User: Which surface of this phosphopantetheine-binding protein from Ruegeria does the antibody Fv cover?

Target: MEKRPTLETIRKDVLSFLDDVPDDHENLLDYGLNSIEFMTLVARWEAKGIRADFNSLARNPTMGAILSVLGDQLAAAGDLIDG

Starting Fv: VH: EVQLQESGPSLVKPSQTLSLTCSVTGDSVRRKAWSWIRKFPGNKLEYMGYIKSRGPELYHPSLKSRISITRDTSKNQYYLQLNSVTTEDTATYYCASMSLSVWGAGTTVTVSS VL: DIVLTQSPATLSVTPGDSVSLSCRASQSVVMMLHWYQQKSHESPRLLIKYADQLESGIPSRFSGSGSGTDFTLSINSVETEDFGMYFCQQTLSLPFTFGGGTKLEIK

Predicted starting complex, target first:
């Protein structure tokens, strides 16, 4: 897949490990996203060209924090290659 | 406010099965992931495992052959079963949220003849 | 298994003292290291998550530092309510392991 990820794609990726939708401020670990699954997500995003720093994301494992960090990165890249 | 409370026997005979219940109020057993931890005499803590709705339960490798964590979402409860207990399973047992931010009060189980 | 070694095993202090408790991991846990307090007749209480993040509702006199293999819990100006057991825990790999604990007691 050569399509670049969007914030909606990132949200769906996280939700794919969960049976329910947490509020954006809730701890994803309490919804069952363990460190192995989280590293899998980071690896998936890195394969799509996102610099997803596991340490930075793991320190505040909420949907809101993930979307904020990765959204800033996607905007800063300025390289939303023709999608 | 989330509250967790363990219940079950305080005395179990060797070779029997230890069965404990965690009752959860103020949160959902179905929606979230939940843990069992125990504390041995001498202040040694052991993370026993957790249950969540998606994916397999996850157990401490040394317990994998005799532990089972299950749930009943209609009662908003989850359970610990530990088979073939010995005196070395004497401990205080805690239920907790998966992040360990919320803990039950704990229940002391003695395994003795 | 990742072994967490806490030192000292017992720390005797007077209220008002500032103290540091050590947790050393047998291999890097990055920052997947958490600190808990357990007072007599109470359940463990999460103090610090991910090495240095203060849990909501925990007094600011508690702080954490470190990464990799060496971690420190600091208490600035110990209060009488702080006496009890302190445990570190790693959540990088199974089994998730706890340290053996440090007992903080009144001198």
């Amino acid at each position: 897949m050569e399509k670049r990820p969007t914030l909606e794609t990132i949200r769906k990726d996280v939700l794919s490990f969960l049976d329910d939708v947490p509020d954006d401020h809730e701890n994803l670990l309490d919804y069952g996203l363990n460190s192995i699954e989280f590293m899998t997500l980071v690896a998936r995003w890195e394969a799509k060209g996102i610099r997803a720093d596991f340490n930075s994301l793991a320190r505040n494992p909420t949907m809101g924090a993930i979307l904020s960090v990765l959204g800033d990165q996607l905007a800063a890249a300025g390289d939303l290659i023709d999608g | 406010e989330v509250q967790l409370q363990e219940s079950g026997p305080s005395l179990v005979k060797p070779s029997q099965t230890l069965s404990l219940t965690c009752s959860v109020t103020g949160d959902s057993v179905r929606r979230k992931a939940w843990s069992w931890i125990r504390k041995f005499p001498g202040n040694k803590l052991e993370y026993m495992g957790y249950i969540k709705s998606r994916g397999p339960e996850l157990y401490h490798p040394s317990l994998k052959s005799r532990i089972s964590i299950t749930r009943d979402t209609s009662k908003n409860q989850y359970y610990l079963q530990l088979n073939s207990v010995t005196t070395e399973d004497t401990a205080t047992y805690y239920c907790a949220s998966m992040s360990l931010s919320v803990w039950g009060a704990g229940t002391t189980v003695t395994v003795s003849s | 298994d990742i072994v967490l070694t806490q030192s000292p095993a017992t720390l005797s202090v007077t209220p008002g003292d500032s103290v540091s408790l050590s947790c050393r991991a047998s291999q890097s846990v990055v920052m997947m290291l958490h600190w808990y307090q357990q007072k007599s007749h109470e359940s463990p209480r999460l103090l610090i998550k991910y090495a240095d993040q203060l849990e909501s509702g925990i007094p600011s006199r508690f702080s954490g530092s470190g990464s990799g293999t060496d971690f420190t819990l600091s208490i600035n100006s110990v209060e009488t309510e702080d006496f009890g057991m302190y445990f570190c825990q790693q959540t990088l790999s199974l089994p998730f392991t706890f340290g053996g604990g440090t007992k903080l007691e009144i001198k």

Reply: With each chain numbered sequentially, the heavy-chain loops cover an acidic stretch of the target that includes D19, D20, E26 and D30. The light-chain loops lie over helical residues S35, F54, N55, A58 and R59. All structures and binding effects here are computed, and only experiments could confirm them. Each step is compared with the template, the best design so far, which begins as this Fv.

User: What does heavy-chain K32->Y do?

Reply: It is predicted to be harmful. This CDR-H1 lysine forms a salt bridge with target E26 and lies against D30 and Y31. Tyrosine yields no reliable model of the complex, plausibly because it brings no positive charge to these acids.

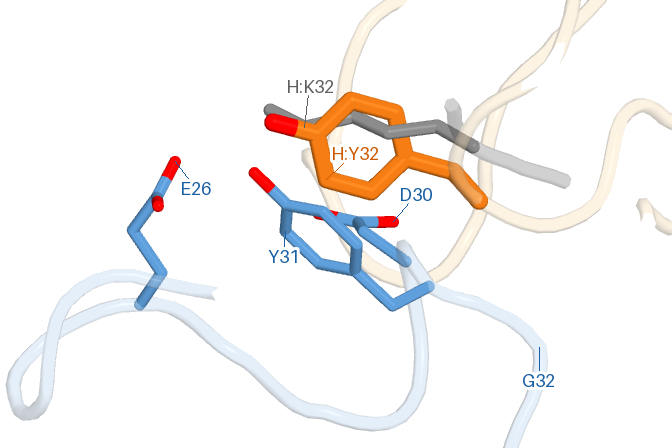
Heavy-chain K32->Y laid onto the template's pose near target E26, D30 and Y31, with the old side chain gray, the new one orange and target residues blue. Each close-up shows one of several predicted models, with close polar atoms joined by dashes; a bond that most other predictions lack is treated as absent in the text.

User: And its neighbor, heavy-chain R31->L?

Reply: The prediction is that it is harmful. Arginine pairs with target D20 and hydrogen-bonds to Y31. Leucine's side chain can do neither, which may be why the Fv finds no dependable placement.

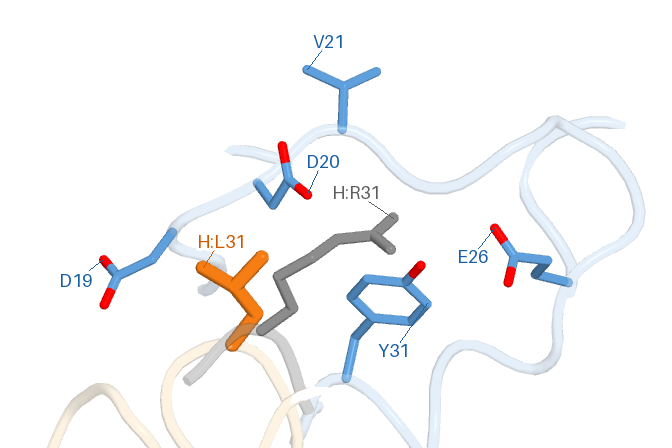
Heavy-chain R31->L beside target D20 and Y31.

User: How about heavy-chain S101->G, in CDR-H3?

Reply: It is predicted to be harmless, though no improvement. Serine only grazes target D30, and glycine makes no lasting contact. Light-chain M32 also leaves target F54, at no evident cost. The template stays.

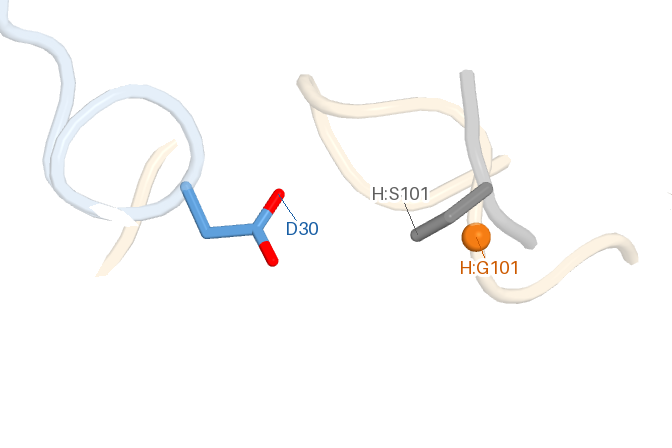
Heavy-chain S101->G near target D30.

User: What about heavy-chain A33->P / light-chain T91->S?

Reply: Together they come out as harmless in the prediction, and neither is kept. Proline has no amide hydrogen and loses alanine's backbone hydrogen bond with target D30, but it rests against D30, Y31 and G32. Light-chain S91 preserves threonine's backbone bond to target S35. Heavy-chain S53 and R54 gain backbone bonds to target D19, so gains may offset losses.

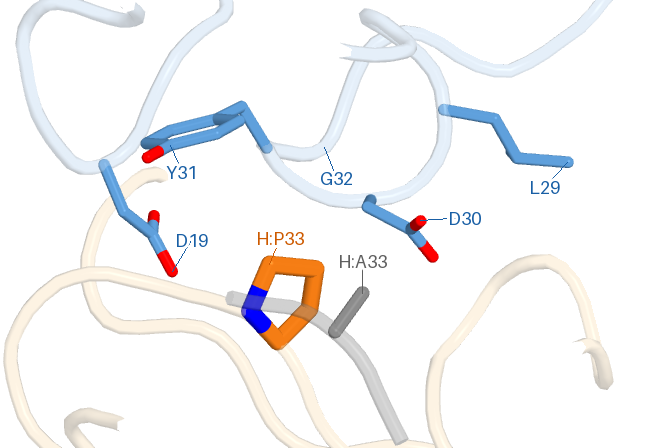
Heavy-chain A33->P beside target D30, Y31 and G32.

User: What happens with light-chain L92->I, in CDR-L3?

Reply: This is predicted to be neutral. Leucine just brushes target S35, whereas isoleucine makes a backbone hydrogen bond to it. That bond alone seems to add little, and the template stands.

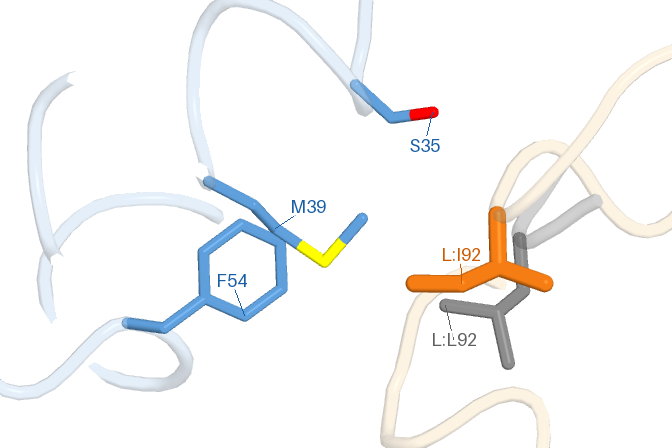
Light-chain L92->I near target S35, M39 and F54.

User: And light-chain L92->F?

Reply: Phenylalanine is predicted to be helpful and enters the template. It makes the same backbone bond to target S35 and also reaches F54. Since isoleucine supplies the bond without a benefit, the meeting of two aromatic rings is the likelier cause. Nearby contacts shift too, with light-chain Y50 gaining a hydrogen bond to target N27.

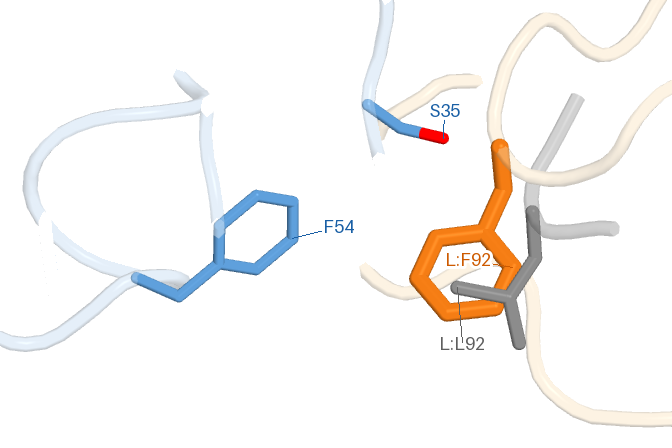
Light-chain L92->F with target S35 and F54.

User: How does heavy-chain S97->K / light-chain L94->Q fare?

Reply: The pair is predicted to be harmful. In CDR-H3, lysine turns a faint contact with target D30 into a salt bridge, while the CDR-L3 residue stays peripheral, skimming target I36 instead of N34. However, hydrogen bonds from heavy-chain M98 to target D30 and from light-chain Y50 to target N27 disappear. The new bridge may not repay those losses, though neither mutation can be blamed individually.

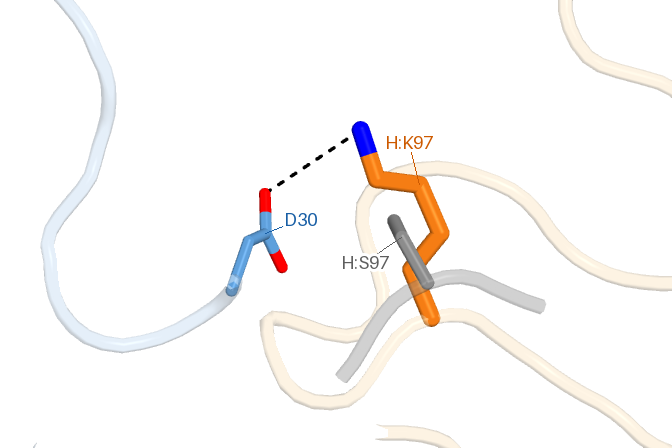
Heavy-chain S97->K beside target D30.

User: What of heavy-chain A33->V / light-chain M31->S?

Reply: Predicted to be helpful, both join the template. Valine retains the backbone bond with target D30 and adds close contact with D30 and Y31. In CDR-L1, methionine leans on target R59, whereas serine hydrogen-bonds to it, a natural fit for a charged group. Either mutation, or both, could account for the gain.

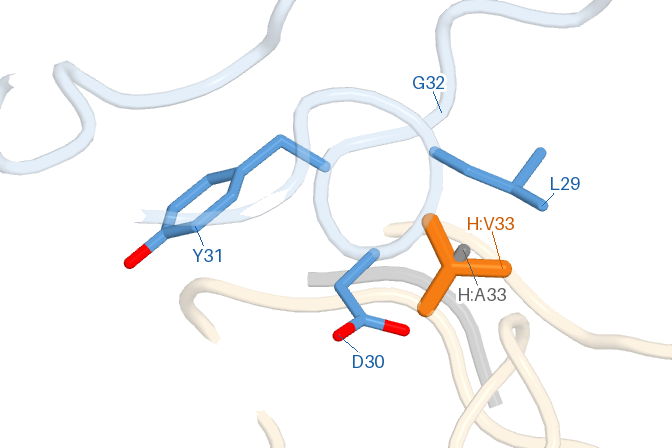
Heavy-chain A33->V beside target L29, D30 and Y31.

User: What comes of heavy-chain K52->I / light-chain Y50->R?

Reply: This combination is predicted to be very harmful, with no credible bound arrangement. In the template, heavy-chain K52 only lightly touches target F17, D19, G32 and E37. Light-chain Y50, in CDR-L2, bonds to target N27 and covers A58, R59 and P61. Isoleucine removes a positive charge near acids, and arginine puts one near target R59, so either could be responsible.

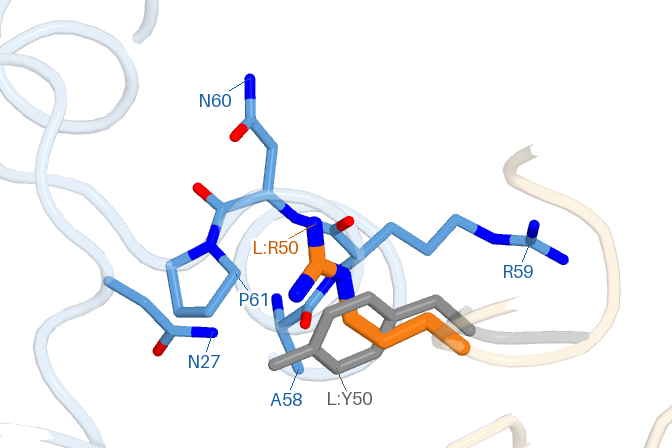
Light-chain Y50->R laid onto the template's pose near target N27, R59 and P61.

User: And heavy-chain K52->R by itself?

Reply: Arginine is predicted to be helpful and is carried forward. Where lysine makes only glancing contacts, this CDR-H2 arginine forms a salt bridge with target D19 and hydrogen-bonds to the backbone of F17 and G32. Its longer reach and several donors probably let it engage all three.

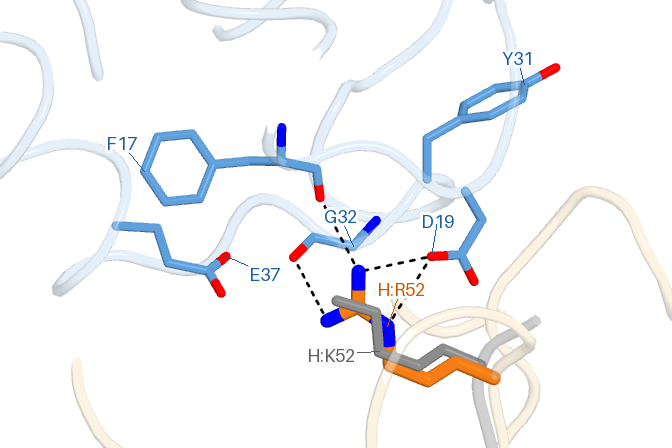
Heavy-chain K52->R among target F17, D19 and G32.

User: What does heavy-chain S99->Q do?

Reply: A strongly harmful effect is predicted. This CDR-H3 serine hydrogen-bonds to target D30 through both backbone and side chain. With glutamine, no trustworthy complex emerges, perhaps because the longer side chain cannot fit so close to the aspartate.

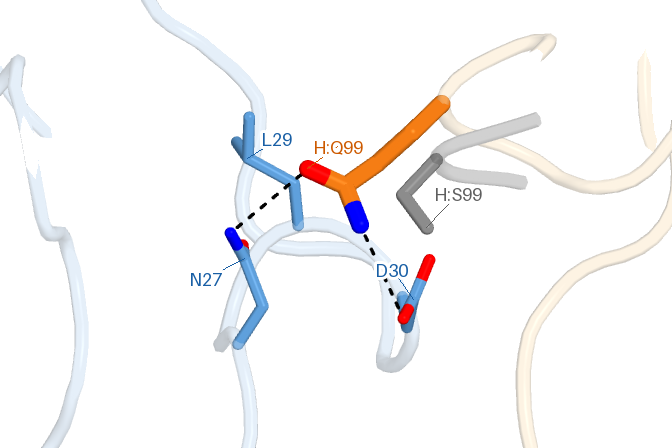
Heavy-chain S99->Q near target L29 and D30.

User: And heavy-chain S99->Q / light-chain F92->L?

Reply: This too is predicted to be very harmful, and the binding geometry is again uncertain. Besides the serine's bonds to target D30, it gives up the ring that now contacts target M39 and F54. The glutamine is so damaging alone that the leucine's share cannot be read.

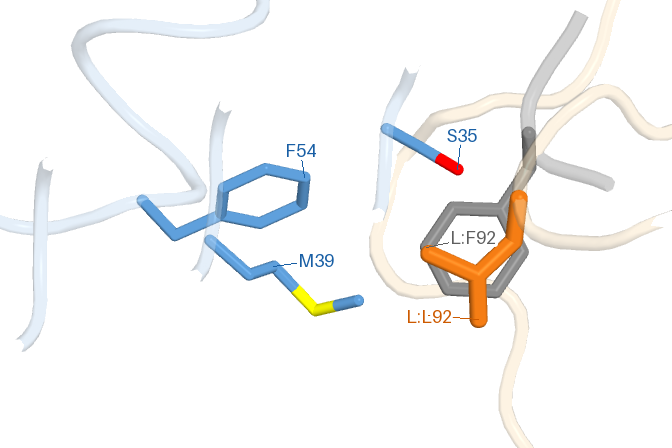
Light-chain F92->L near target S35, M39 and F54.

User: How about light-chain Y50->W?

Reply: Tryptophan is predicted to be harmful. It still covers target R59 and P61 and adds A58, but tyrosine's hydrogen bond to N27 is gone, and light-chain F92 loses target F54. The larger ring apparently does not make up for these losses.

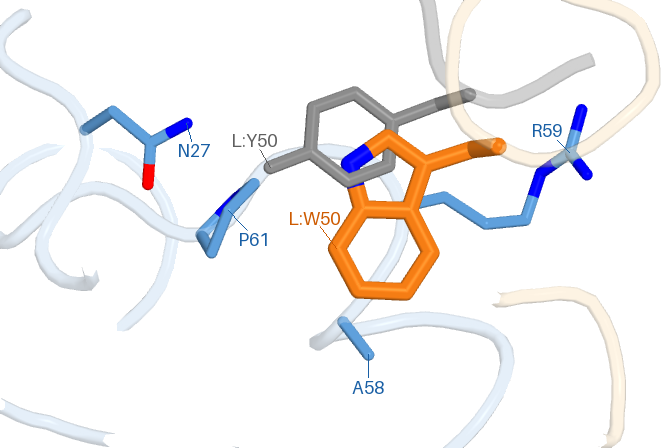
Light-chain Y50->W with target N27, A58, R59 and P61.

User: What about heavy-chain R31->E / S53->T?

Reply: These are predicted to be severely harmful together, leaving no convincing docked structure. In the template, the arginine pairs with target D20 and bonds to the backbone of V21, while the serine sits against D19 with a backbone bond. Glutamate probably repels D20, consistent with the leucine result, but threonine's part is unresolved.

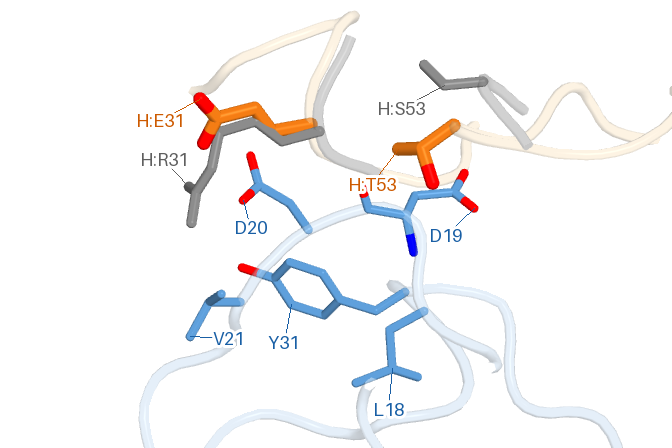
Heavy-chain R31->E / S53->T laid onto the template's pose near target D19, D20 and V21.

User: And heavy-chain K32->F / R54->W?

Reply: The expected effect is very harmful, and the Fv cannot be placed with any certainty. The lysine bridges to target E26, while the CDR-H2 arginine bonds to the backbone of target L18 and lies along D19. Trading two positive charges for rings likely suits this acidic surface poorly, though the step does not separate their effects.

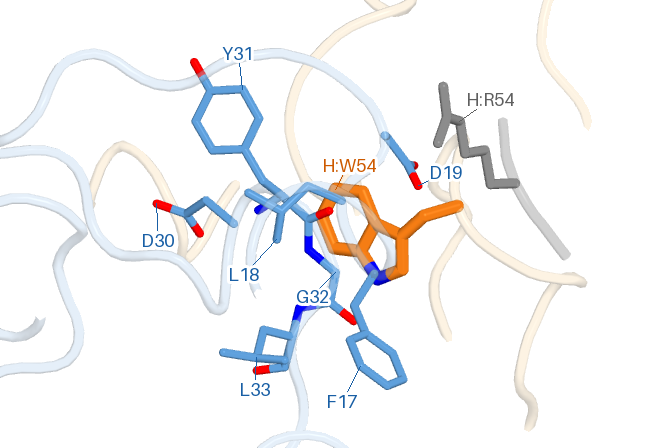
Heavy-chain R54->W laid onto the template's pose near target L18 and D19.

User: What does heavy-chain K32->W do?

Reply: It is predicted to be very harmful, with no well-defined complex. Like tyrosine and phenylalanine, tryptophan cannot replace the salt bridge to target E26, and its bulk may crowd D30 and Y31.

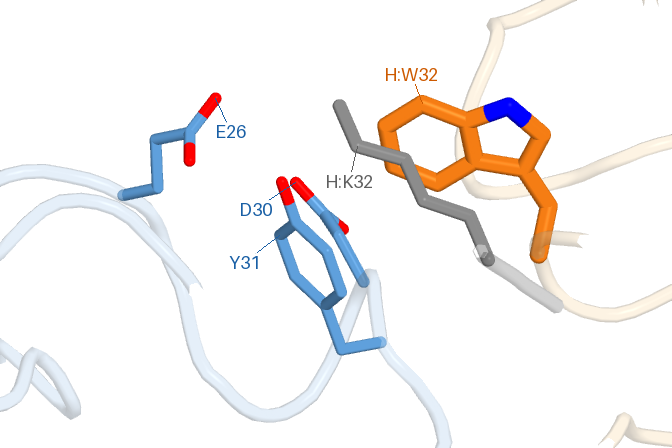
Heavy-chain K32->W beside target E26, D30 and Y31.

User: Which design is best overall, and what does this target want from a binder?

Reply: The best carries heavy-chain A33->V / K52->R and light-chain M31->S / L92->F. It is predicted to be far better than the start, with a confidently modelled interface.

Final Fv: VH: EVQLQESGPSLVKPSQTLSLTCSVTGDSVRRKVWSWIRKFPGNKLEYMGYIRSRGPELYHPSLKSRISITRDTSKNQYYLQLNSVTTEDTATYYCASMSLSVWGAGTTVTVSS VL: DIVLTQSPATLSVTPGDSVSLSCRASQSVVSMLHWYQQKSHESPRLLIKYADQLESGIPSRFSGSGSGTDFTLSINSVETEDFGMYFCQQTFSLPFTFGGGTKLEIK

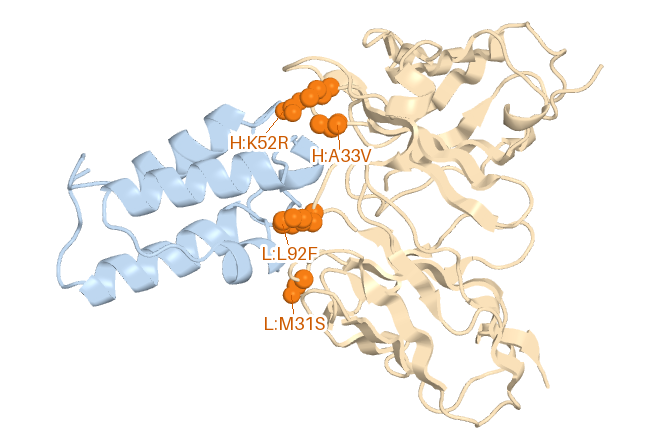
The whole final complex, with the target pale blue, the binder pale orange and side chains that differ from the start as orange spheres.

The predictions favor positive side chains facing the target's acids: heavy-chain R31 at D20, K32 at E26 and R52 at D19. Around target D30 they favor compact residues, with heavy-chain S99 bonding to it and V33 alongside, although valine's benefit appears only together with light-chain S31.

On the helical side, they favor light-chain F92 against target M39 and F54, and light-chain Y50 bonding to N27 while covering R59 and P61. Light-chain S31, D52 and Q53 give target R59 polar partners.

They argue against leucine or glutamate at heavy-chain 31, aromatic rings at heavy-chain 32, glutamine at heavy-chain 99 and tryptophan at light-chain 50. Even a new salt bridge can accompany a worse prediction when established hydrogen bonds are lost with it.